Our target is an acylphosphatase from Clostridium, a small enzyme that hydrolyses acyl phosphates. The site lies mostly on its beta strands and extends into neighbouring loops, with aromatic and aliphatic side chains set among charged ones.

Here is the target sequence: MVRYYIIVDGRVQGVGFRFFCTMTARKYDLTGWVRNMENGMVEMEVQGDDSSITKYIKDIKKGNRFIRVDELYQKKIEILPNERTFTEKY

We begin with this nanobody of 122 residues: EVKLVESGGGLVQPGGSLRLSCAASGFTFSMAILAWYRQTPGKQRDLVADIARYGSTVYGDSVKGRFTISRDNTKNTVYLQMNSLKPEDTAVYYCTAIIFRGRRLKGRTQSWGQGTQVTVSS

The two are predicted to dock like this:
């Protein structure tokens, strides 16, 4: 069980990226949250199995036709006990 | 101009407490990750604690349970409450900020304060 704080840049706002992150997190049984930043980046916290987070990061970097992730900042943080959901924050 | 100014250091007996403050200016404080590092002569700076924009924290193993980092975005200040101090906590303590500006992660910067001395001795 590990937890990461992540920031991404690129074409990541207004293109369904937060929804994409939410669905991808649920695919890998991860908990946490994702939120748009005021400067056009997107930030998130993801928690779960280390191998599942690796797969999650790989998938979100791949993006899709509308989503382009250019750079990713990643920082290990302390786990949050009893977190059960992955949510979009506003 | 980015400024980080630490205060609250000093001489304290083992088992005592100190509270360090770091006043920040010259950037949008809420757009930063804040941290405290410490350094003894001849060694590299070691992470003491850091705090993300939403309050998620990391602590160094040797201080976990004894130190608490906090931030007050209304006062542009990050704090380090140090309890149960030990002689091995003696060091210069530095405030640092990783500042996310603009749309690109490559444009982020890191700034450091000048440091404040903490000495734990009987």
């Amino acid at each position: 069980m590990v937890r990461y704080y992540i920031i991404v840049d690129g074409r990541v706002q207004g293109v369904g990226f937060r929804f994409f992150c939410t669905m991808t997190a649920r695919k890998y049984d991860l908990t946490g949250w994702v939120r748009n930043m005021e400067n056009g980046m997107v930030e998130m916290e993801v928690q779960g199995d280390d191998s599942s987070i690796t797969k999650y990061i790989k998938d979100i970097k791949k993006g899709n036709r509308f989503i382009r992730v250019d750079e990713l900042y990643q920082k290990k943080i302390e786990i949050l006990p009893n977190e059960r959901t992955f949510t979009e924050k506003y | 101009e980015v400024k980080l100014v630490e205060s609250g250091g000093g001489l304290v007996q083992p088992g005592g407490s100190l509270r360090l403050s770091c006043a920040a200016s010259g950037f949008t404080f809420s757009m930063a990750i804040l941290a405290w590092y410490r350094q003894t002569p001849g060694k590299q700076r070691d992470l003491v604690a850091d705090i993300a924009r939403y309050g998620s924290t990391v602590y160094g193993d040797s201080v976990k349970g004894r130190f608490t980092i906090s931030r007050d975005n209304t006062k542009n200040t990050v704090y380090l409450q140090m309890n149960s101090l030990k002689p091995e906590d003696t060091a210069v303590y530095y405030c640092t900020a990783i500042i996310f500006r603009g749309r690109r992660l490559k444009g982020r910067t890191q700034s450091w304060g000048q440091g404040t001395q903490v000495t734990v001795s009987s």

All the structures and effects on binding you will meet are computed by a structure prediction model, and none is measured at the bench. Numbering runs sequentially along each chain, without an antibody scheme. Swaps are always in the binder, and I label the target's residues as such. Each trial is compared with the incumbent, the best design up to that point.

Our first trial is Lys106→Gly/Arg108→His, in the third binding loop, CDR3. Lys106 forms a salt bridge with target Glu71, while Arg108 only grazes target Tyr73. The result is a large predicted loss. The variant cannot be placed on the target with confidence, so we have no new contacts to inspect. Losing the charge pair is a plausible cause, although glycine may also loosen the loop.

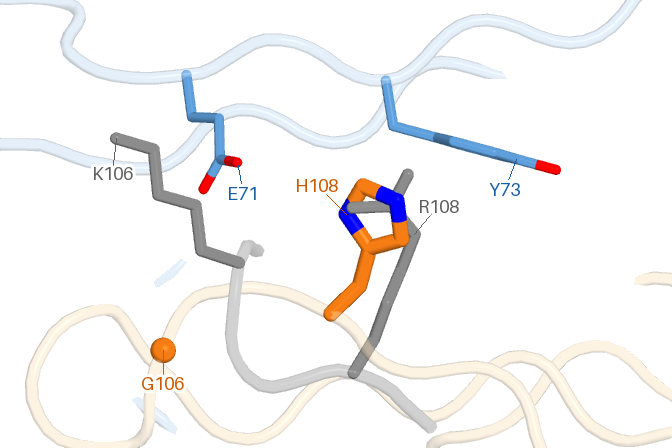
Lys106→Gly/Arg108→His near target Glu71 and Tyr73, with old side chains gray, new ones orange and target residues blue. Each close-up shows one of several predicted models, with close polar atoms joined by dashes; the text goes by what most predictions agree on, which may be fewer bonds.

Next comes Ile33→Phe/Tyr54→Leu. In CDR1, Ile33 rests against target Tyr5, Tyr73 and Lys75; in CDR2, Tyr54 hydrogen-bonds to target Arg35 and leans on target Glu43. Predicted binding is much weaker. Phe33 adds target Ile7 to its neighbours, Leu54 meets target Trp33 and Glu43 without the hydrogen bond, and binder Arg53 loses its salt bridge to target Glu38. Those polar losses may outweigh the added packing.

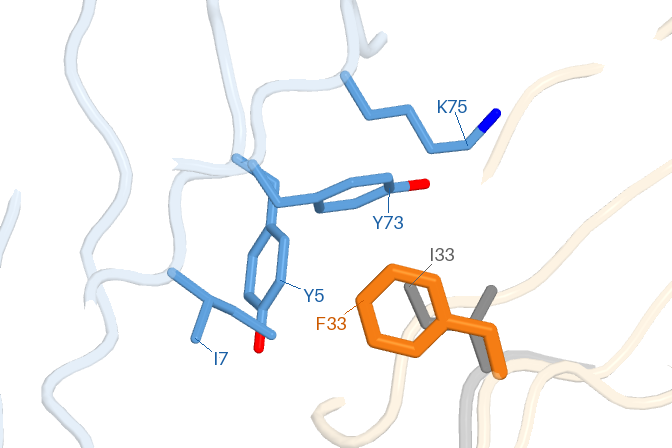
Ile33→Phe among target Tyr5, Ile7, Tyr73 and Lys75.

Now consider Arg104→Ile/Leu105→Asn. Arg104 just brushes target Asp9 and Met41. Leu105 nestles among target Ile7, Val8, Asp9, Met41, Glu71, Leu72 and Tyr73, with a backbone hydrogen bond to that aspartate. This pair is expected to hurt badly, and no reliable arrangement of the complex emerges. Asparagine probably suits this partly greasy pocket poorly, since burying an amide is costly without partners for it.

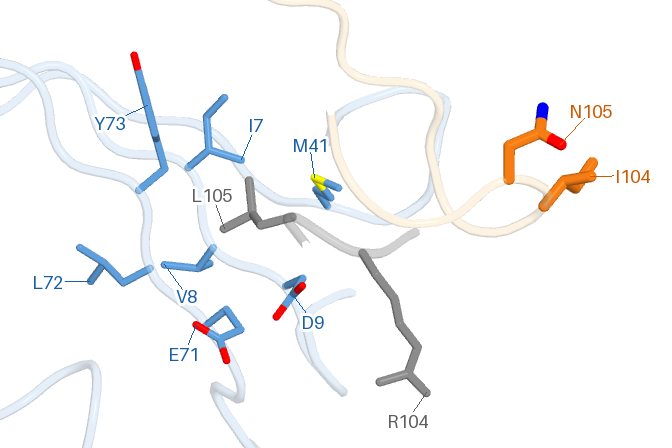
Arg104→Ile/Leu105→Asn laid onto the earlier pose, with target Ile7, Val8, Asp9, Met41, Glu71, Leu72 and Tyr73.

Staying in CDR3, we have Phe100→Leu/Gly102→Pro. The Phe100 ring lies against target Ile7 and Tyr73, and the Gly102 backbone hydrogen-bonds to target Asn39. We get a large predicted loss. Leu100 keeps target Ile7 and takes over the bond to target Asn39, while Pro102 touches target Asn39 and Met41. New backbone bonds form nearby, but binder Leu105 lets go of target Val8 and Asp9, suggesting that the loop has shifted at the leucine's expense.

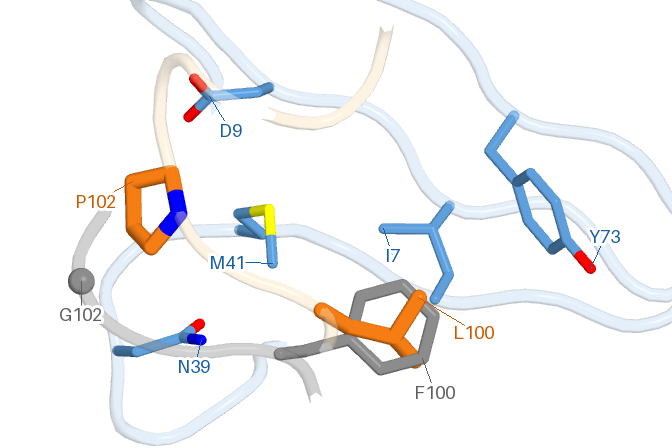
Phe100→Leu/Gly102→Pro with target Ile7, Asp9, Asn39, Met41 and Tyr73.

What about Tyr54→Ser/Lys106→Arg? The tyrosine contacts target Arg35 and Glu43, and the lysine pairs with target Glu71. Predicted binding is stronger, and this variant becomes the incumbent. Ser54 sits against target Trp33 and hydrogen-bonds to target Glu45, Arg106 preserves the salt bridge, and binder Ala52 now reaches target Tyr5. A small hydroxyl-bearing side chain may let CDR2 settle closer, though we cannot divide the credit between the swaps.

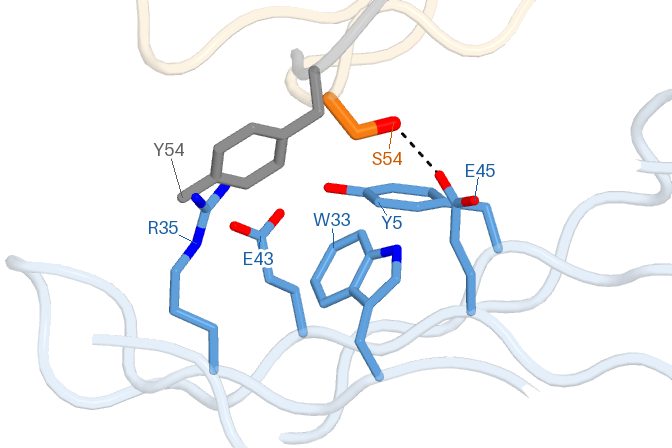
Tyr54→Ser beside target Tyr5, Trp33, Arg35, Glu43 and Glu45.

On that background comes Met31→Thr/Arg106→Val. Met31 touches target Asn39, and Arg106 holds the salt bridge to target Glu71. The predicted loss is large, and the binder's placement becomes uncertain. Valine, like glycine earlier, cannot pair with glutamate, so a positive charge here seems useful, although each removal comes with a second swap.

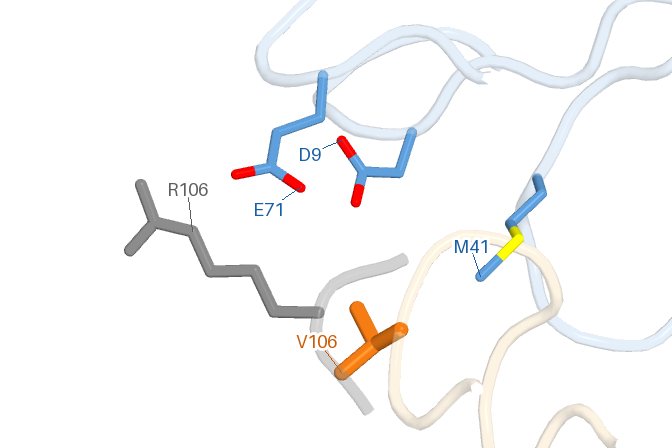
Arg106→Val laid onto the earlier pose, near target Asp9, Met41 and Glu71.

The next trial is Met31→Leu/Ala52→Val, where the methionine contacts target Asn39 and the alanine target Tyr5. This is a predicted gain, and both swaps are carried forward. Leu31 spans target Glu38 and Asn39, and Val52 spans target Tyr5 and Lys75, although binder Phe100 slips off target Tyr73. Valine's extra methyl groups plausibly fill spare room, and the leucine may contribute as well.

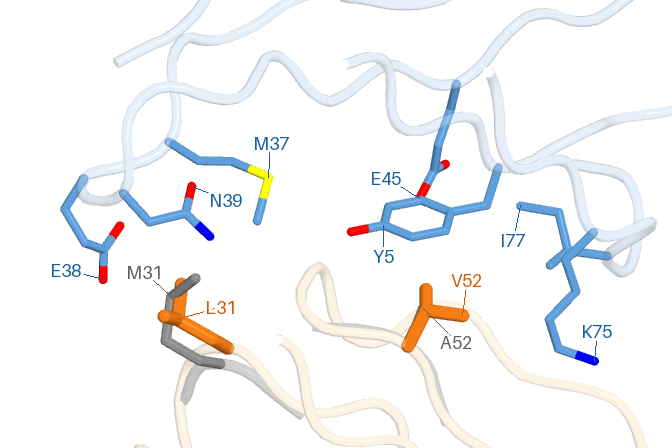
Met31→Leu/Ala52→Val with target Tyr5, Met37, Glu38, Asn39, Glu45, Lys75 and Ile77.

Take Leu31→Asn/Phe100→Tyr. In the incumbent, Leu31 lies on target Glu38 and Asn39, and Phe100 on target Ile7 and Met41. Together the swaps are expected to hurt. Tyr100 keeps the same partners, but Asn31 only skims target Met37 and Asn39, and binder Ile33 loses target Tyr5. Thinner packing by CDR1 could be responsible, though a cost from the new hydroxyl remains possible.

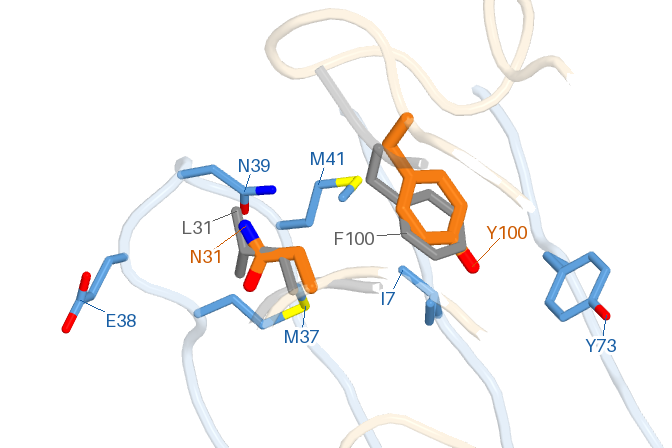
Leu31→Asn/Phe100→Tyr with target Ile7, Met37, Glu38, Asn39, Met41 and Tyr73.

In CDR2 we turn to Arg53→His/Ser56→Trp. Arg53 forms salt bridges with target Glu38 and Glu43 and touches target Met37, while lying near the positive charge of target Arg35. Ser56 hydrogen-bonds to target Glu45. Predicted binding is far weaker, with no trustworthy pose to examine. One reading is that tryptophan is too bulky for the serine's place and sacrifices its hydrogen bond.

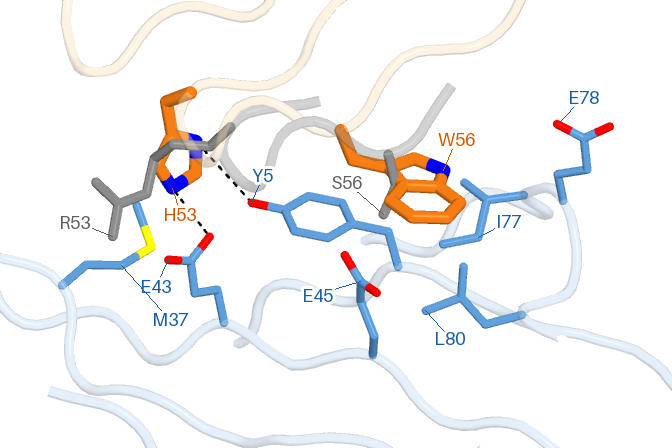
Arg53→His/Ser56→Trp near target Tyr5, Met37, Glu43, Glu45, Ile77, Glu78 and Leu80.

Then we have Leu31→Arg/Arg103→Leu. Leu31 contacts target Glu38 and Asn39, whereas Arg103 hovers at the edge of target Asp9, Gly10 and Asn39 through Met41. The outcome is a predicted loss. Arg31 lies along target Met37 and Asn39, Leu103 also meets that asparagine, and binder Arg53 loses target Met37. Yet binder Arg104 gains a salt bridge to target Asp9, so the contacts offer no clear explanation.

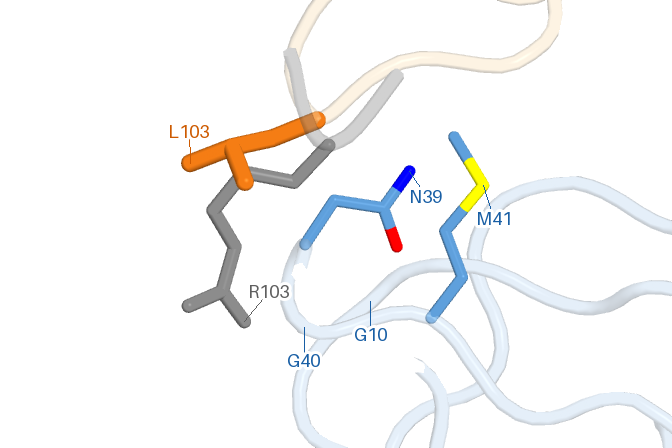
Arg103→Leu beside target Gly10, Asn39, Gly40 and Met41.

Our next pair is Ser54→Arg/Val58→Ile. Ser54 touches target Trp33 and bonds to target Glu45, and Val58 rests on target Ile77. Here predicted binding weakens. Ile58 spreads across target Lys76, Ile77 and Glu78, but Arg54 gives up the hydrogen bond and brings its charge next to target Arg35, while binder Val52 loses target Lys75. Repulsion and the missing bond are the likely costs.

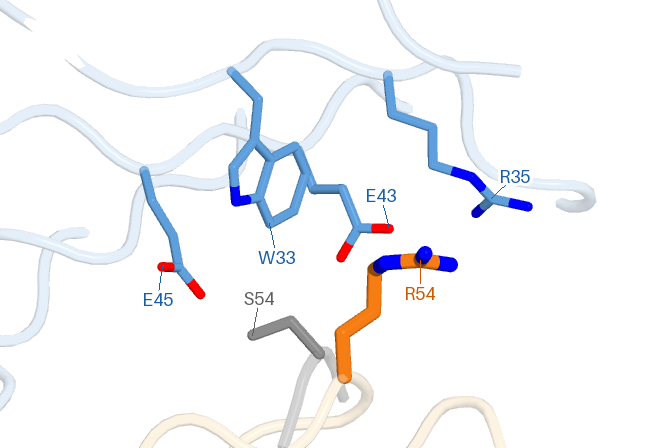
Ser54→Arg with target Trp33, Arg35, Glu43 and Glu45.

Now for Arg53→Leu/Val58→Leu. Arg53 still bridges to target Glu38 and Glu43, close to target Arg35, and Val58 still sits on target Ile77. The pair is expected to help, and it joins the incumbent. Leu53 lies against target Tyr5, and Leu58 covers target Lys76, Ile77 and Glu78. Elsewhere, binder Phe100 regains target Tyr73, binder Ile33 trades target Tyr5 for Lys75, and binder Leu31 leaves target Glu38 and Asn39.

Relief of repulsion and better nonpolar packing may repay the lost salt bridges. Notice that Ile58 reaches the same neighbours in the previous trial, so those contacts alone do not decide the outcome.

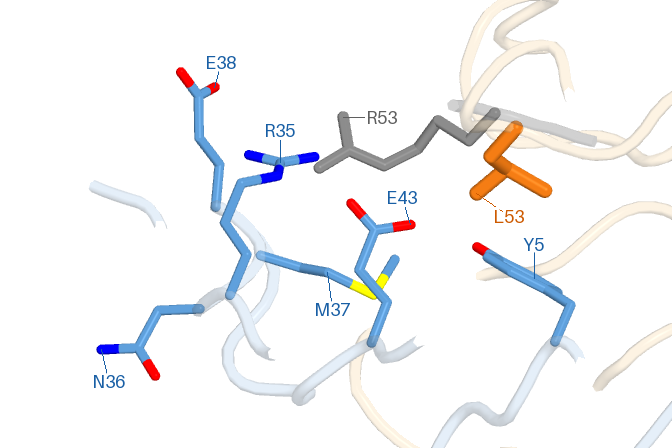
Arg53→Leu among target Tyr5, Arg35, Asn36, Met37, Glu38 and Glu43.

From there we try Ile33→Trp/Ser54→Leu. Ile33 contacts target Tyr73 and Lys75, and Ser54 engages target Trp33 and Glu45. A large predicted loss follows. Trp33 touches target Tyr5, Ile7 and Tyr73, but neither it nor binder Asp50 packs against target Lys75. Leu54 meets target Trp33, Arg35 and Glu43 with no hydrogen bond. As in the second trial, an aromatic at 33 accompanies leucine at 54, so crowding at either place could be the cause.

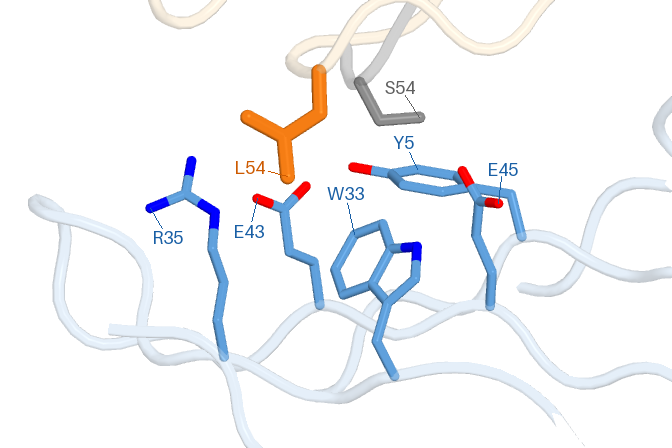
Ser54→Leu near target Tyr5, Trp33, Arg35, Glu43 and Glu45.

Next is Val52→Phe/Leu58→Ile. Val52 now sits among target Tyr5, Lys75 and Ile77, and Leu58 runs along target Lys76 through Glu78. Predicted binding drops sharply. Phe52 keeps the same neighbours and Ile58 shifts to target Lys75 and Ile77, but that lysine loses its contact with binder Ile33 and its salt bridge with binder Asp50. Perhaps the ring overfills a space that suits valine and displaces the lysine.

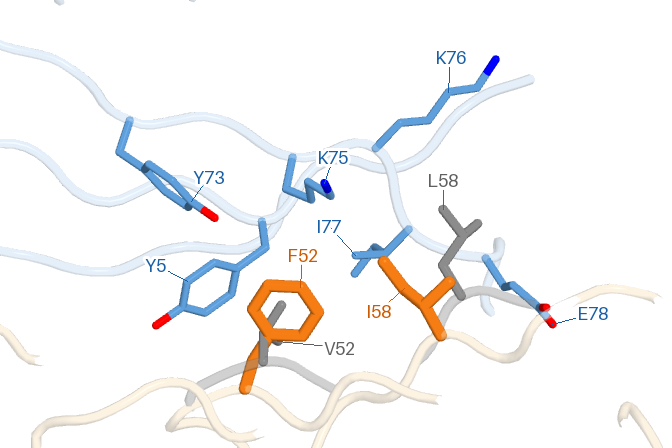
Val52→Phe/Leu58→Ile with target Tyr5, Tyr73 and Lys75 through Glu78.

Consider Leu53→Val/Leu105→Asp. Leu53 leans on target Tyr5, and Leu105 occupies the pocket around target Ile7, Met41 and Tyr73. These swaps are expected to hurt a great deal. Val53 hardly reaches the target, Asp105 makes no lasting contact, and binder Gly102 loses its bond to target Asn39. A carboxylate is probably unwelcome in a nonpolar pocket flanked by target Asp9 and Glu71, which agrees with the earlier asparagine result.

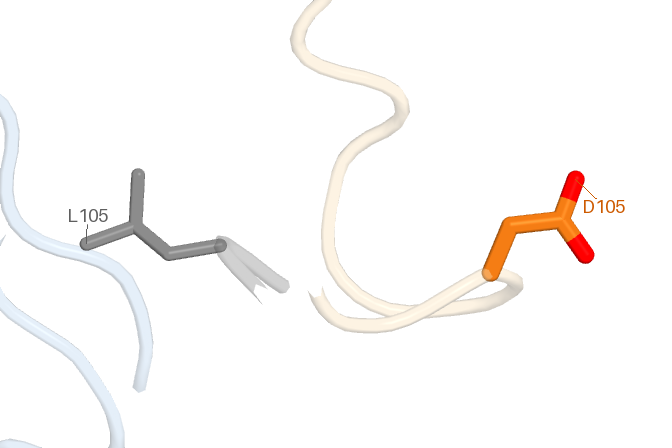
Leu105→Asp, with the old binder laid onto the new pose and no target residue near enough to draw.

We move to Phe100→His/Gly102→His. Phe100 contacts target Ile7 and Tyr73, and Gly102 makes its backbone bond to target Asn39. The prediction is a large loss. His100 retains both partners, while His102 touches target Asn39 without the bond. Binder Leu105 again loses target Val8 and its hydrogen bond to target Asp9. Proline at 102 comes with a similar disturbance, so the loop may need glycine, though Phe100 changes both times too.

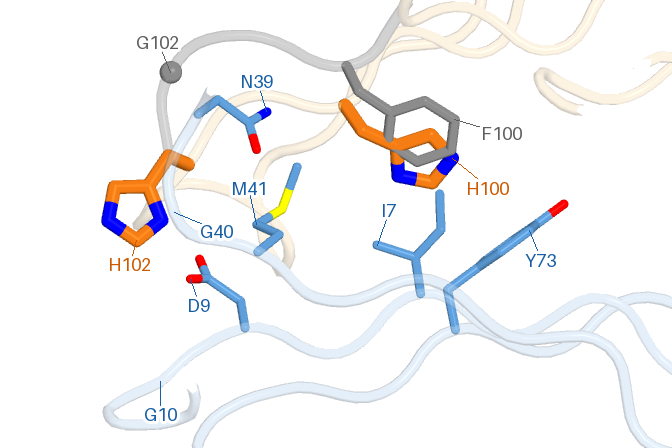
Phe100→His/Gly102→His with target Ile7, Asp9, Gly10, Asn39 through Met41, and Tyr73.

Now take Leu58→Asp/Arg103→Leu. Leu58 covers target Lys76 through Glu78, and Arg103 in this incumbent hydrogen-bonds to the backbone of target Gly10. Predicted binding is weaker. Asp58 keeps target Ile77 but puts a negative charge near target Glu78, which loses its backbone bond with binder Tyr59. Leu103 merely rests on target Gly40. Both repulsion and the lost hydrogen bonds could contribute.

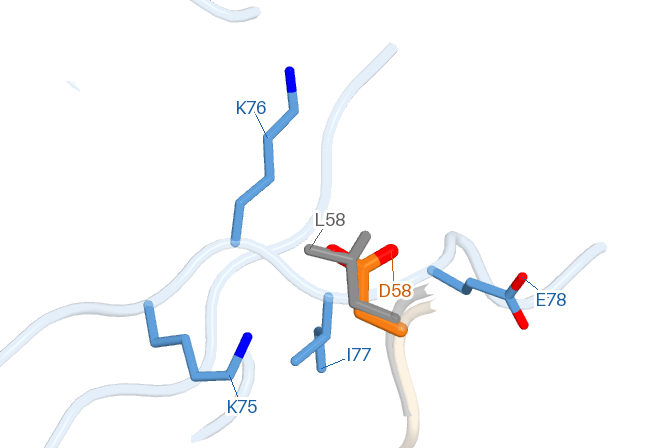
Leu58→Asp beside target Lys75, Lys76, Ile77 and Glu78.

The best design overall is therefore the one from the twelfth trial. It carries Met31→Leu/Ala52→Val/Arg53→Leu/Tyr54→Ser/Val58→Leu/Lys106→Arg, its interface is modelled with confidence, and its predicted binding is far stronger than at the start.

Its sequence is: EVKLVESGGGLVQPGGSLRLSCAASGFTFSLAILAWYRQTPGKQRDLVADIVLSGSTLYGDSVKGRFTISRDNTKNTVYLQMNSLKPEDTAVYYCTAIIFRGRRLRGRTQSWGQGTQVTVSS

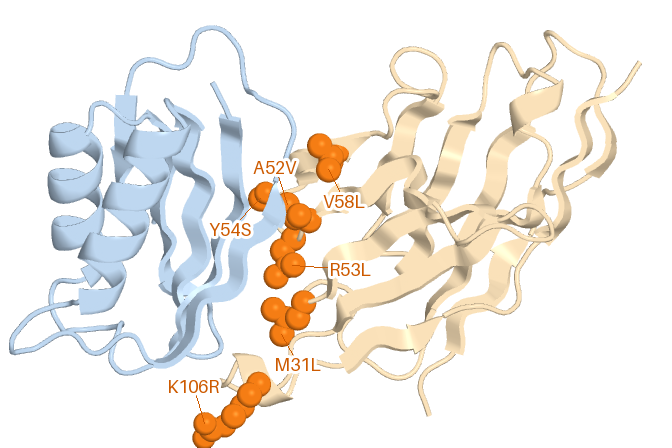
The whole final complex, with the target pale blue, the binder pale orange and side chains that differ from the start as orange spheres.

So what does this target want? Because the swaps come in pairs, preferences at single positions remain inferences. In CDR3, the predictions favor Leu105 in the pocket around target Ile7, Met41 and Tyr73, supported by Phe100 and by Gly102 bonding to target Asn39. They also lean toward arginine at 103 and a positive charge at 106, although the latter is not among the final design's main contacts.

Across target Tyr5 and the stretch from Tyr73 to Glu78, they favor moderately sized aliphatic side chains: binder Ile33, Val52, Leu53 and Leu58. Around these, serines at 54 and 56 hydrogen-bond to target Glu45, binder Asp50 pairs with target Lys75, and target Glu78 is held by binder Lys64 and by backbone bonds from binder Thr57 and Tyr59.

The predictions argue against polar residues at binder position 105, replacing Phe100 and Gly102 together, aromatic bulk at 33, 52 or 56, and large side chains at 54. They also discourage placing a like charge beside target Arg35 or Glu78.